# Editing a nanobody against the GIY-YIG domain of UvrC

The target is the GIY-YIG domain of UvrABC system protein C from Dichelobacter nodosus.

Target sequence: TLSGVYQMRDQNGTVLYVGKAKNLRQRLSHYFQKTGLSVKTRALMRAVYDIQTTSTPTEAEALLLENNLIKQYQPKFNI

Starting nanobody, numbered sequentially: QVQLQESGGGLVQTGGSLRLSCKASGRDFSLRPMAWSRQAPGKQREFVASIFARSSSIYYSGSVKGRFTVSRDNAKETVYLQMNDLKPEDSAVYYCAAMPLENEDEDDDGPVYWGRGTQVTVSS

Backbone model:
């Protein structure tokens, strides 16, 4: 299991969403469901061009990095 | 809108291989995130693999990692799923999915465009 973070980006490179790498597969499974996605989640997925991951040595470091990236970029789809 | 047509399904013995194709029609295929899901009788549709436009971001479910390979050919507007070491548990209808791009219609049917599916049956 990979510790780290992912960043969802639009085609211009703008960071749309930041999350922990361990949750990415489950999130992608949710996004490609037949039904049940919120309006906000659908808007996010319509904008995603690429996903970039960054590994960290520990999950604690992933949590810190995630927090720092959210503060830095204030991604539109993170609350 | 995007229209998706899967092909390549069929009957195969355990341990065998199949290659599924999904031809997408519509604009801007090279920008579009694509995915494969599958649904066995009596079960919910489950995620299999996804492939994004840039950086070759590719993600697999745990049940197929190491056995399945997703790829895309932008010139042919086609996504492939190479399935190796097939098991009876892989038997399902396999669906291609495409994410809408900005400024495309999104109906109440859901957030993705789906194909009609192709049946894969793995015998003992």

All structures and binding effects here come from computation, not measurement.

## The loops facing R46 and Y49

The first candidate changes E to Y at position 104 in CDR3, where the backbone hydrogen-bonds to the target's R46. The variant is predicted to perform far worse than the starting design, which remains the template. No reliable pose emerges. Tyrosine could make the same backbone bond, so its bulk or the lost negative charge may be responsible.

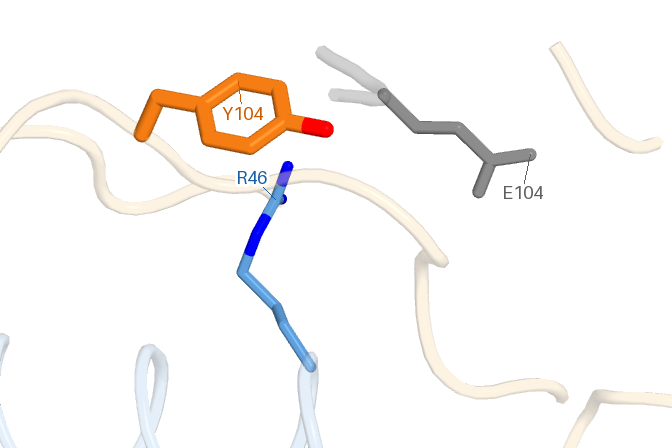
E to Y at 104 beside target R46, overlaid on the earlier pose, with the old side chain gray, the new orange and the target blue. The close-ups each come from a single predicted structure, whose polar contacts are dashed; the description keeps to bonds found in a majority of the models.

Next come F to S at position 52, R to K at 54 and P to L at 111. F52 packs against the target's L28, M45, V48 and I51, R54 against its Y49 and D50, and P111 against its L37 and R42. Predicted binding is far weaker than the template's, with no convincing pose. Pulling an aromatic ring from a hydrophobic patch is a plausible cause, though no edit is isolated.

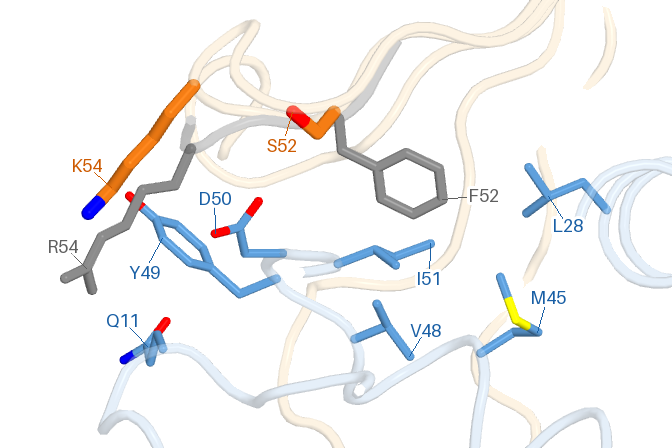
F to S at 52 and R to K at 54, overlaid on the earlier pose near target L28, M45, Y49 and D50.

## The surface around F32 and R46

Let's talk about M to V at position 99, where methionine lies against the target's F32 and M45. The edit helps predicted binding and enters the template. Valine keeps those contacts and adds the target's R46, although the binder's F47 loses target L28. A compact, branched side chain may settle CDR3 more snugly.

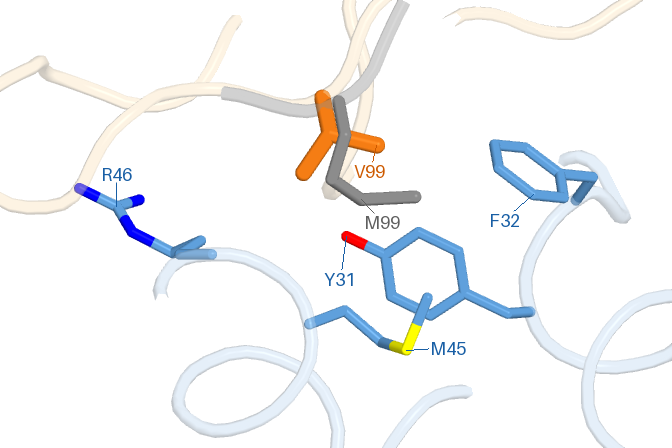
M to V at 99, with target Y31, F32, M45 and R46.

Consider S to I at position 50, E to P at 102 and D to E at 108. S50 grazes the target's L28 and F32, E102 touches its A47 and makes a backbone hydrogen bond to its R46, and D108 has no lasting contact. Together the edits improve predicted binding, and all carry forward. I50 packs against F32, P102 keeps the backbone bond while resting on R46, and E108 stays free. Added hydrophobic contact and a stiffer loop could both contribute.

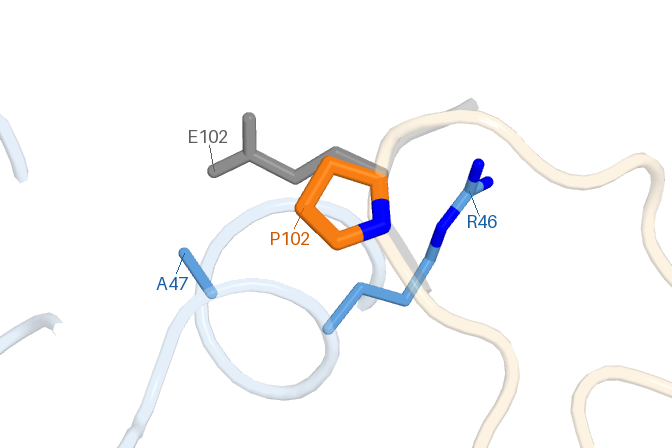
E to P at 102, with target R46 and A47.

Now come I to S at position 50, A to P at 53 and D to P at 105. I50 contacts the target's F32, A53 packs and pairs backbones with its Y49, and D105 has no steady partner. This variant is predicted to bind less favorably than the template and is dropped. S50 still reaches F32, but offers less nonpolar surface. P53 stays against Y49 without the hydrogen bond, and P105 remains free. Either loss could matter.

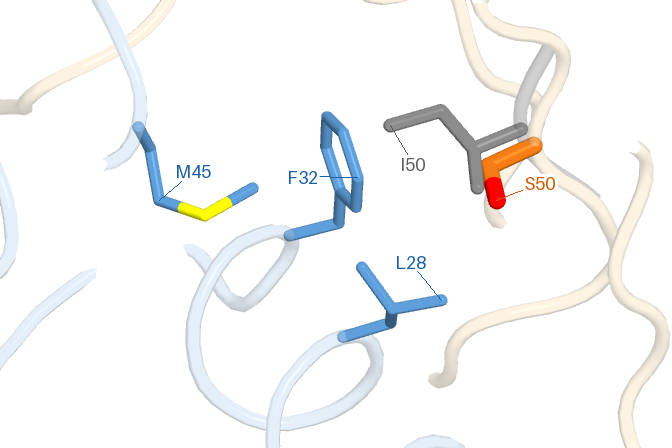
I to S at 50, with target L28, F32 and M45.

Another candidate combines A to P at position 53, D to P at 105 and E to D at 106. A53 pairs with the target's Y49, D105 is unengaged, and E106 forms salt bridges with the target's R42 and R46. Predicted performance is on par with the template, which stays. D106 keeps the bridges, P105 brushes R46 and P53 loses its backbone bond. Both prolines seem tolerable here, casting suspicion on serine 50 in the previous candidate.

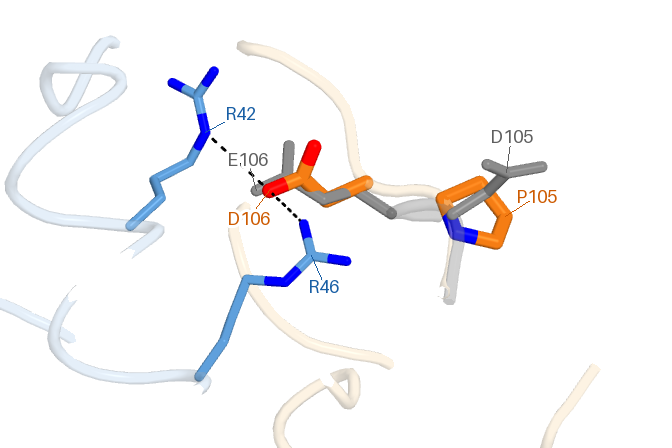
E to D at 106 and D to P at 105, with target R42 and R46.

The next edit is L to A at position 101, whose backbone hydrogen-bonds to the target's R46. Predicted binding is far weaker than the template's, and no dependable pose appears. Alanine has the same backbone, so the contact alone does not explain this. Leucine's side chain may support the loop's shape.

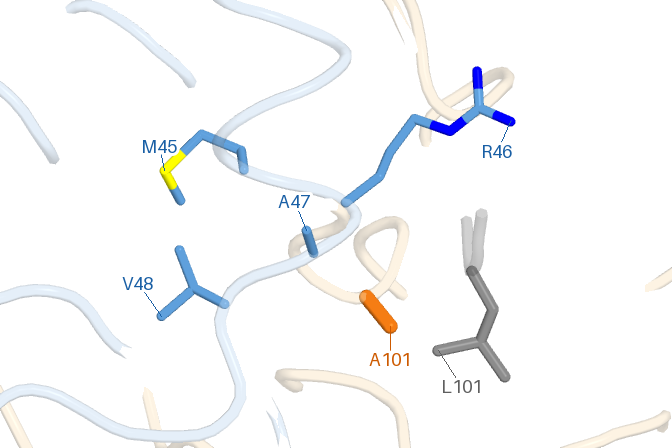
L to A at 101, overlaid on the earlier pose near target M45, R46, A47 and V48.

Let's take I to S at position 50, D to P at 105 and E to D at 106. I50 meets the target's F32, D105 is free, and E106 bridges to the target's R42 and R46. The combination hurts predicted binding and is set aside. S50 still contacts F32, P105 grazes R46 and D106 holds the bridges. Both candidates that restore serine 50 fall behind, suggesting that F32 prefers a larger hydrophobic neighbor.

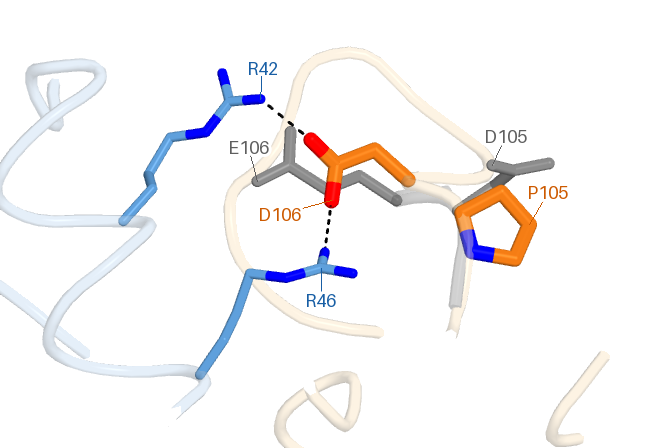
E to D at 106 and D to P at 105, beside target R42 and R46.

## The strand at Y49 and the neighboring helix

Consider P to F at position 33, R to I at 54 and V to L at 99. P33 skims the target's M45 and V48, while V99 packs against its F32 and R46. R54 pairs backbones with target Y49 and forms a salt bridge with D50. These edits greatly worsen predicted binding, leaving no trustworthy pose and the template unchanged. Crowding at 33 or 99, or losing the salt bridge, could be responsible.

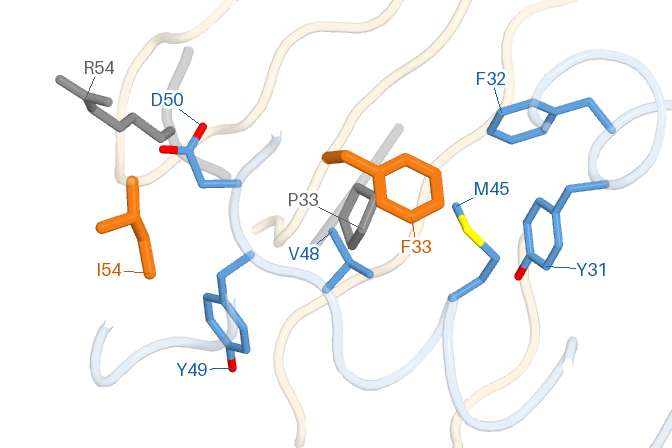
R to I at 54 and P to F at 33, with target F32, M45, V48, Y49 and D50.

In CDR1, L to R at position 31 replaces a residue that only brushes the target's Q11 and Y49. The variant is predicted to bind about as favorably as the template, so leucine stays. R31 hydrogen-bonds to Q11, while the binder's R54 loses its backbone bond to Y49. The gain and loss may cancel.

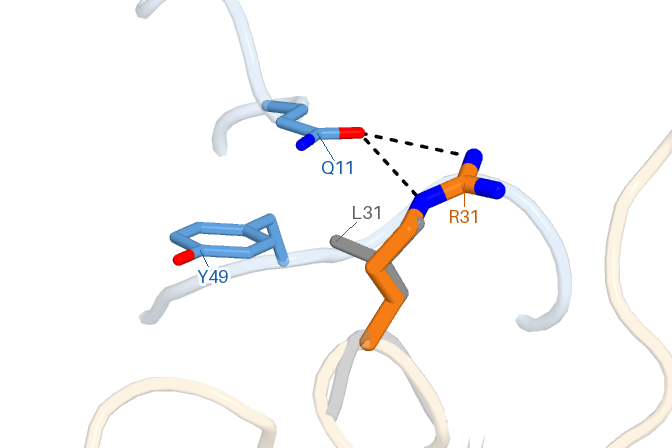
L to R at 31, with target Q11 and Y49.

Now E to D at position 106 comes alone, shortening the acid that bridges to the target's R42 and R46. Predicted performance roughly matches the template, which is retained. D106 only grazes the arginines this time, and the binder's P111 gains contact with target Y31. These salt bridges may contribute little, perhaps because water competes for the charges.

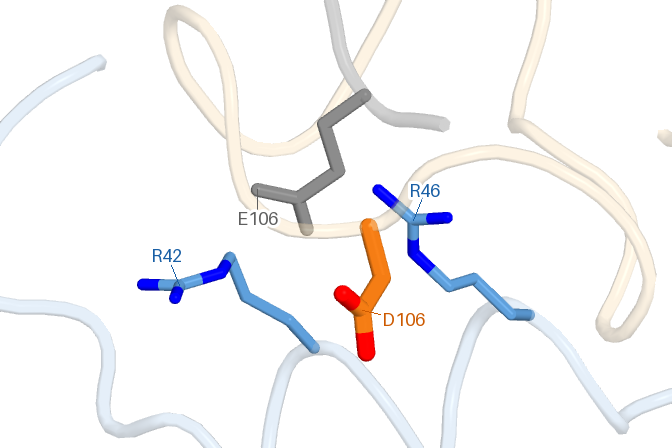
E to D at 106, with target R42 and R46.

Next is P to T at position 102, where proline rests on the target's R46 and hydrogen-bonds to it through the backbone. Modelled binding is far weaker than the template's, without a credible pose. Proline may hold this turn in shape, although earlier designs dock with glutamate here, so it is not strictly required.

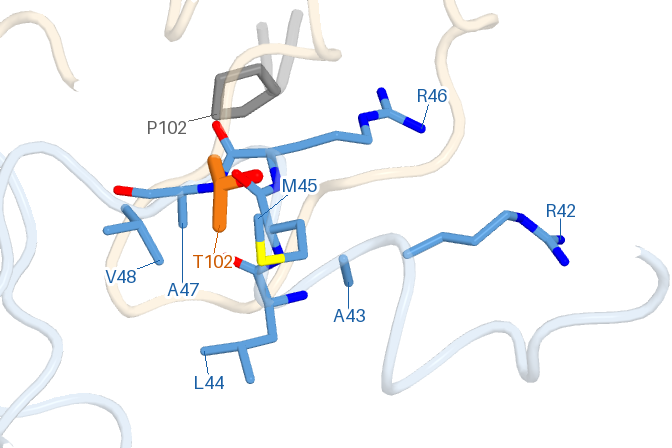
P to T at 102, overlaid on the earlier pose near target R42, M45, R46 and A47.

Let's look at L to H at position 31, A to Y at 53 and Y to F at 59. L31 skims the target's Q11 and Y49, A53 pairs with its Y49, and Y59 packs against its L24, L28 and I51. The edits badly hurt predicted binding, give no reliable pose and are discarded. Tyrosine may be too large at 53, but the other edits could share the blame.

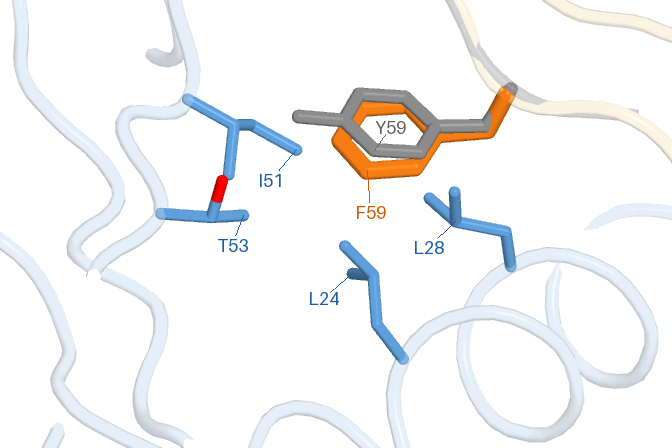
Y to F at 59, overlaid on the earlier pose near target L24, L28, I51 and T53.

## The rim of the interface

Consider A to P at position 53, E to D at 106 and G to N at 110. A53 pairs with the target's Y49, E106 bridges to its R42 and R46, and G110 has no steady contact. The combination improves predicted binding and becomes the template. P53 packs against Y49, D106 bridges to and packs against both arginines, and N110 stays free. The binder's E108 gains a backbone bond to target G36, and V99 reaches target Y31. Since the first two edits were neutral alongside proline 105, N110 may help by reshaping CDR3, but it is never tested alone.

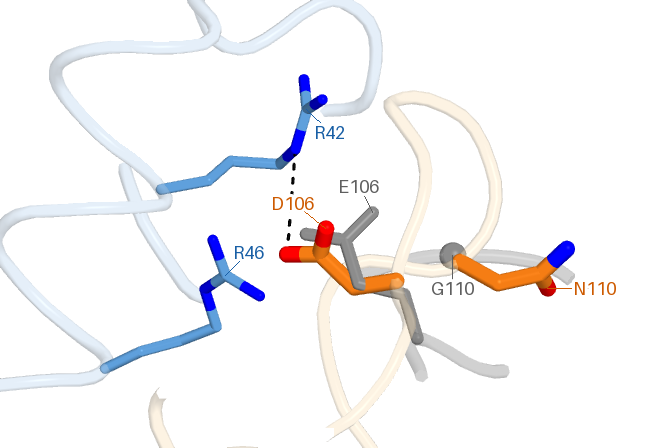
E to D at 106 and G to N at 110, with target R42 and R46.

The following edit is D to G at position 28, a CDR1 residue with no lasting target contact. The variant is predicted to bind more favorably and becomes the template. Glycine makes no contact either, but the binder's V99 regains target M45 and D105 adds a backbone bond to target R46. Any benefit is presumably indirect, perhaps from a more flexible CDR1.

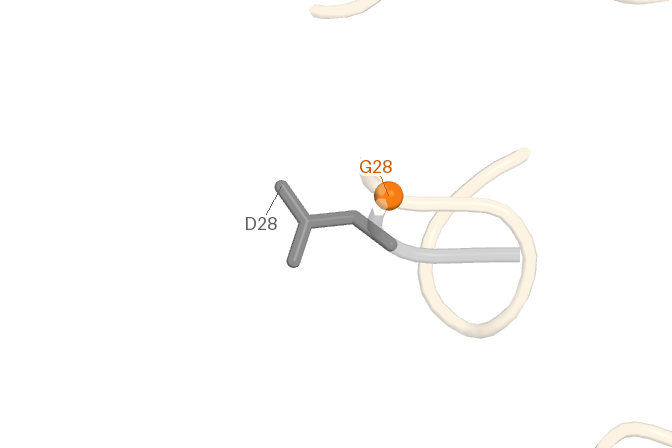
D to G at 28, with no target residue close enough to draw.

Then comes P to I at position 111. Proline packs against the target's L37 and R42 and makes a backbone hydrogen bond to its Y31. Predicted performance is level with the template, so proline stays. Isoleucine keeps the packing and trades the bond for packing against Y31, apparently an even exchange.

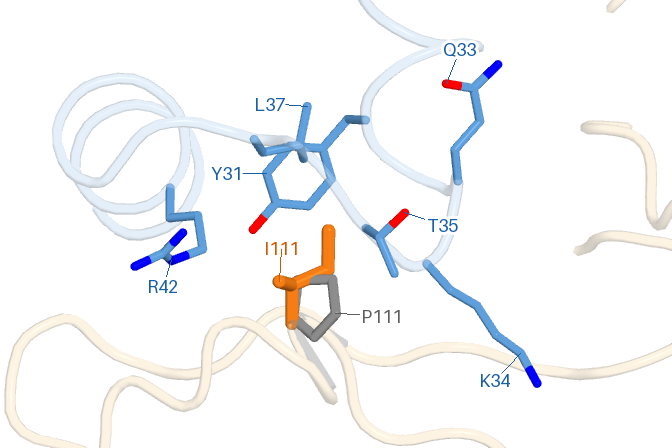
P to I at 111, with target Y31, L37 and R42.

## What the target wants

The best design is the template carrying G28, I50, P53, V99, P102, D106, E108 and N110, predicted to bind far better than the start.

Final sequence: QVQLQESGGGLVQTGGSLRLSCKASGRGFSLRPMAWSRQAPGKQREFVAIIFPRSSSIYYSGSVKGRFTVSRDNAKETVYLQMNDLKPEDSAVYYCAAVPLPNEDDDEDNPVYWGRGTQVTVSS

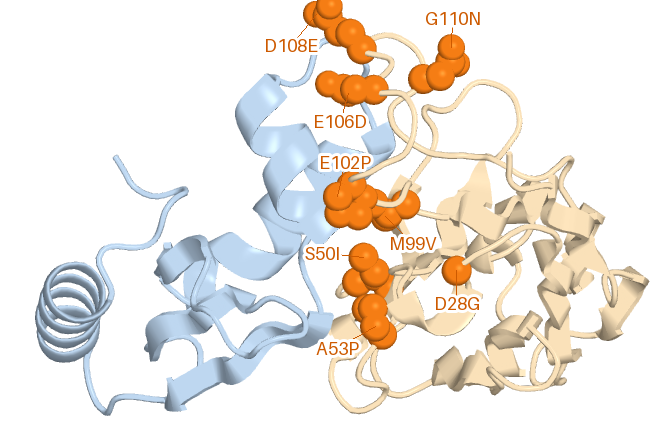
The final complex, with the target pale blue, the binder pale orange and changed side chains as orange spheres.

The predictions favor a hydrophobic surround for the target's F32, supplied by the binder's F47, I50, V99, V112 and W114. Valine beats methionine at 99, and isoleucine appears preferable to serine at 50. The binder's aromatic F52 and Y59 cover the patch around target L28 and I51. Beside target Y49, small alanine or proline fits at 53, while R54 offers a positive charge to target D50.

Around the target's R42 and R46, the predictions favor a CDR3 that presents backbone hydrogen bonds, retaining L101, P102 and E104, with either acid at 106. Away from the contacts, glycine is favored at 28, while position 31 accepts leucine or arginine and 111 accepts proline or isoleucine.

The clearest edits to avoid are alanine at 101, threonine at 102 and tyrosine at 104. Shrinking F52 or adding bulk at 33 or 53 also looks risky, though that evidence comes only from combined edits.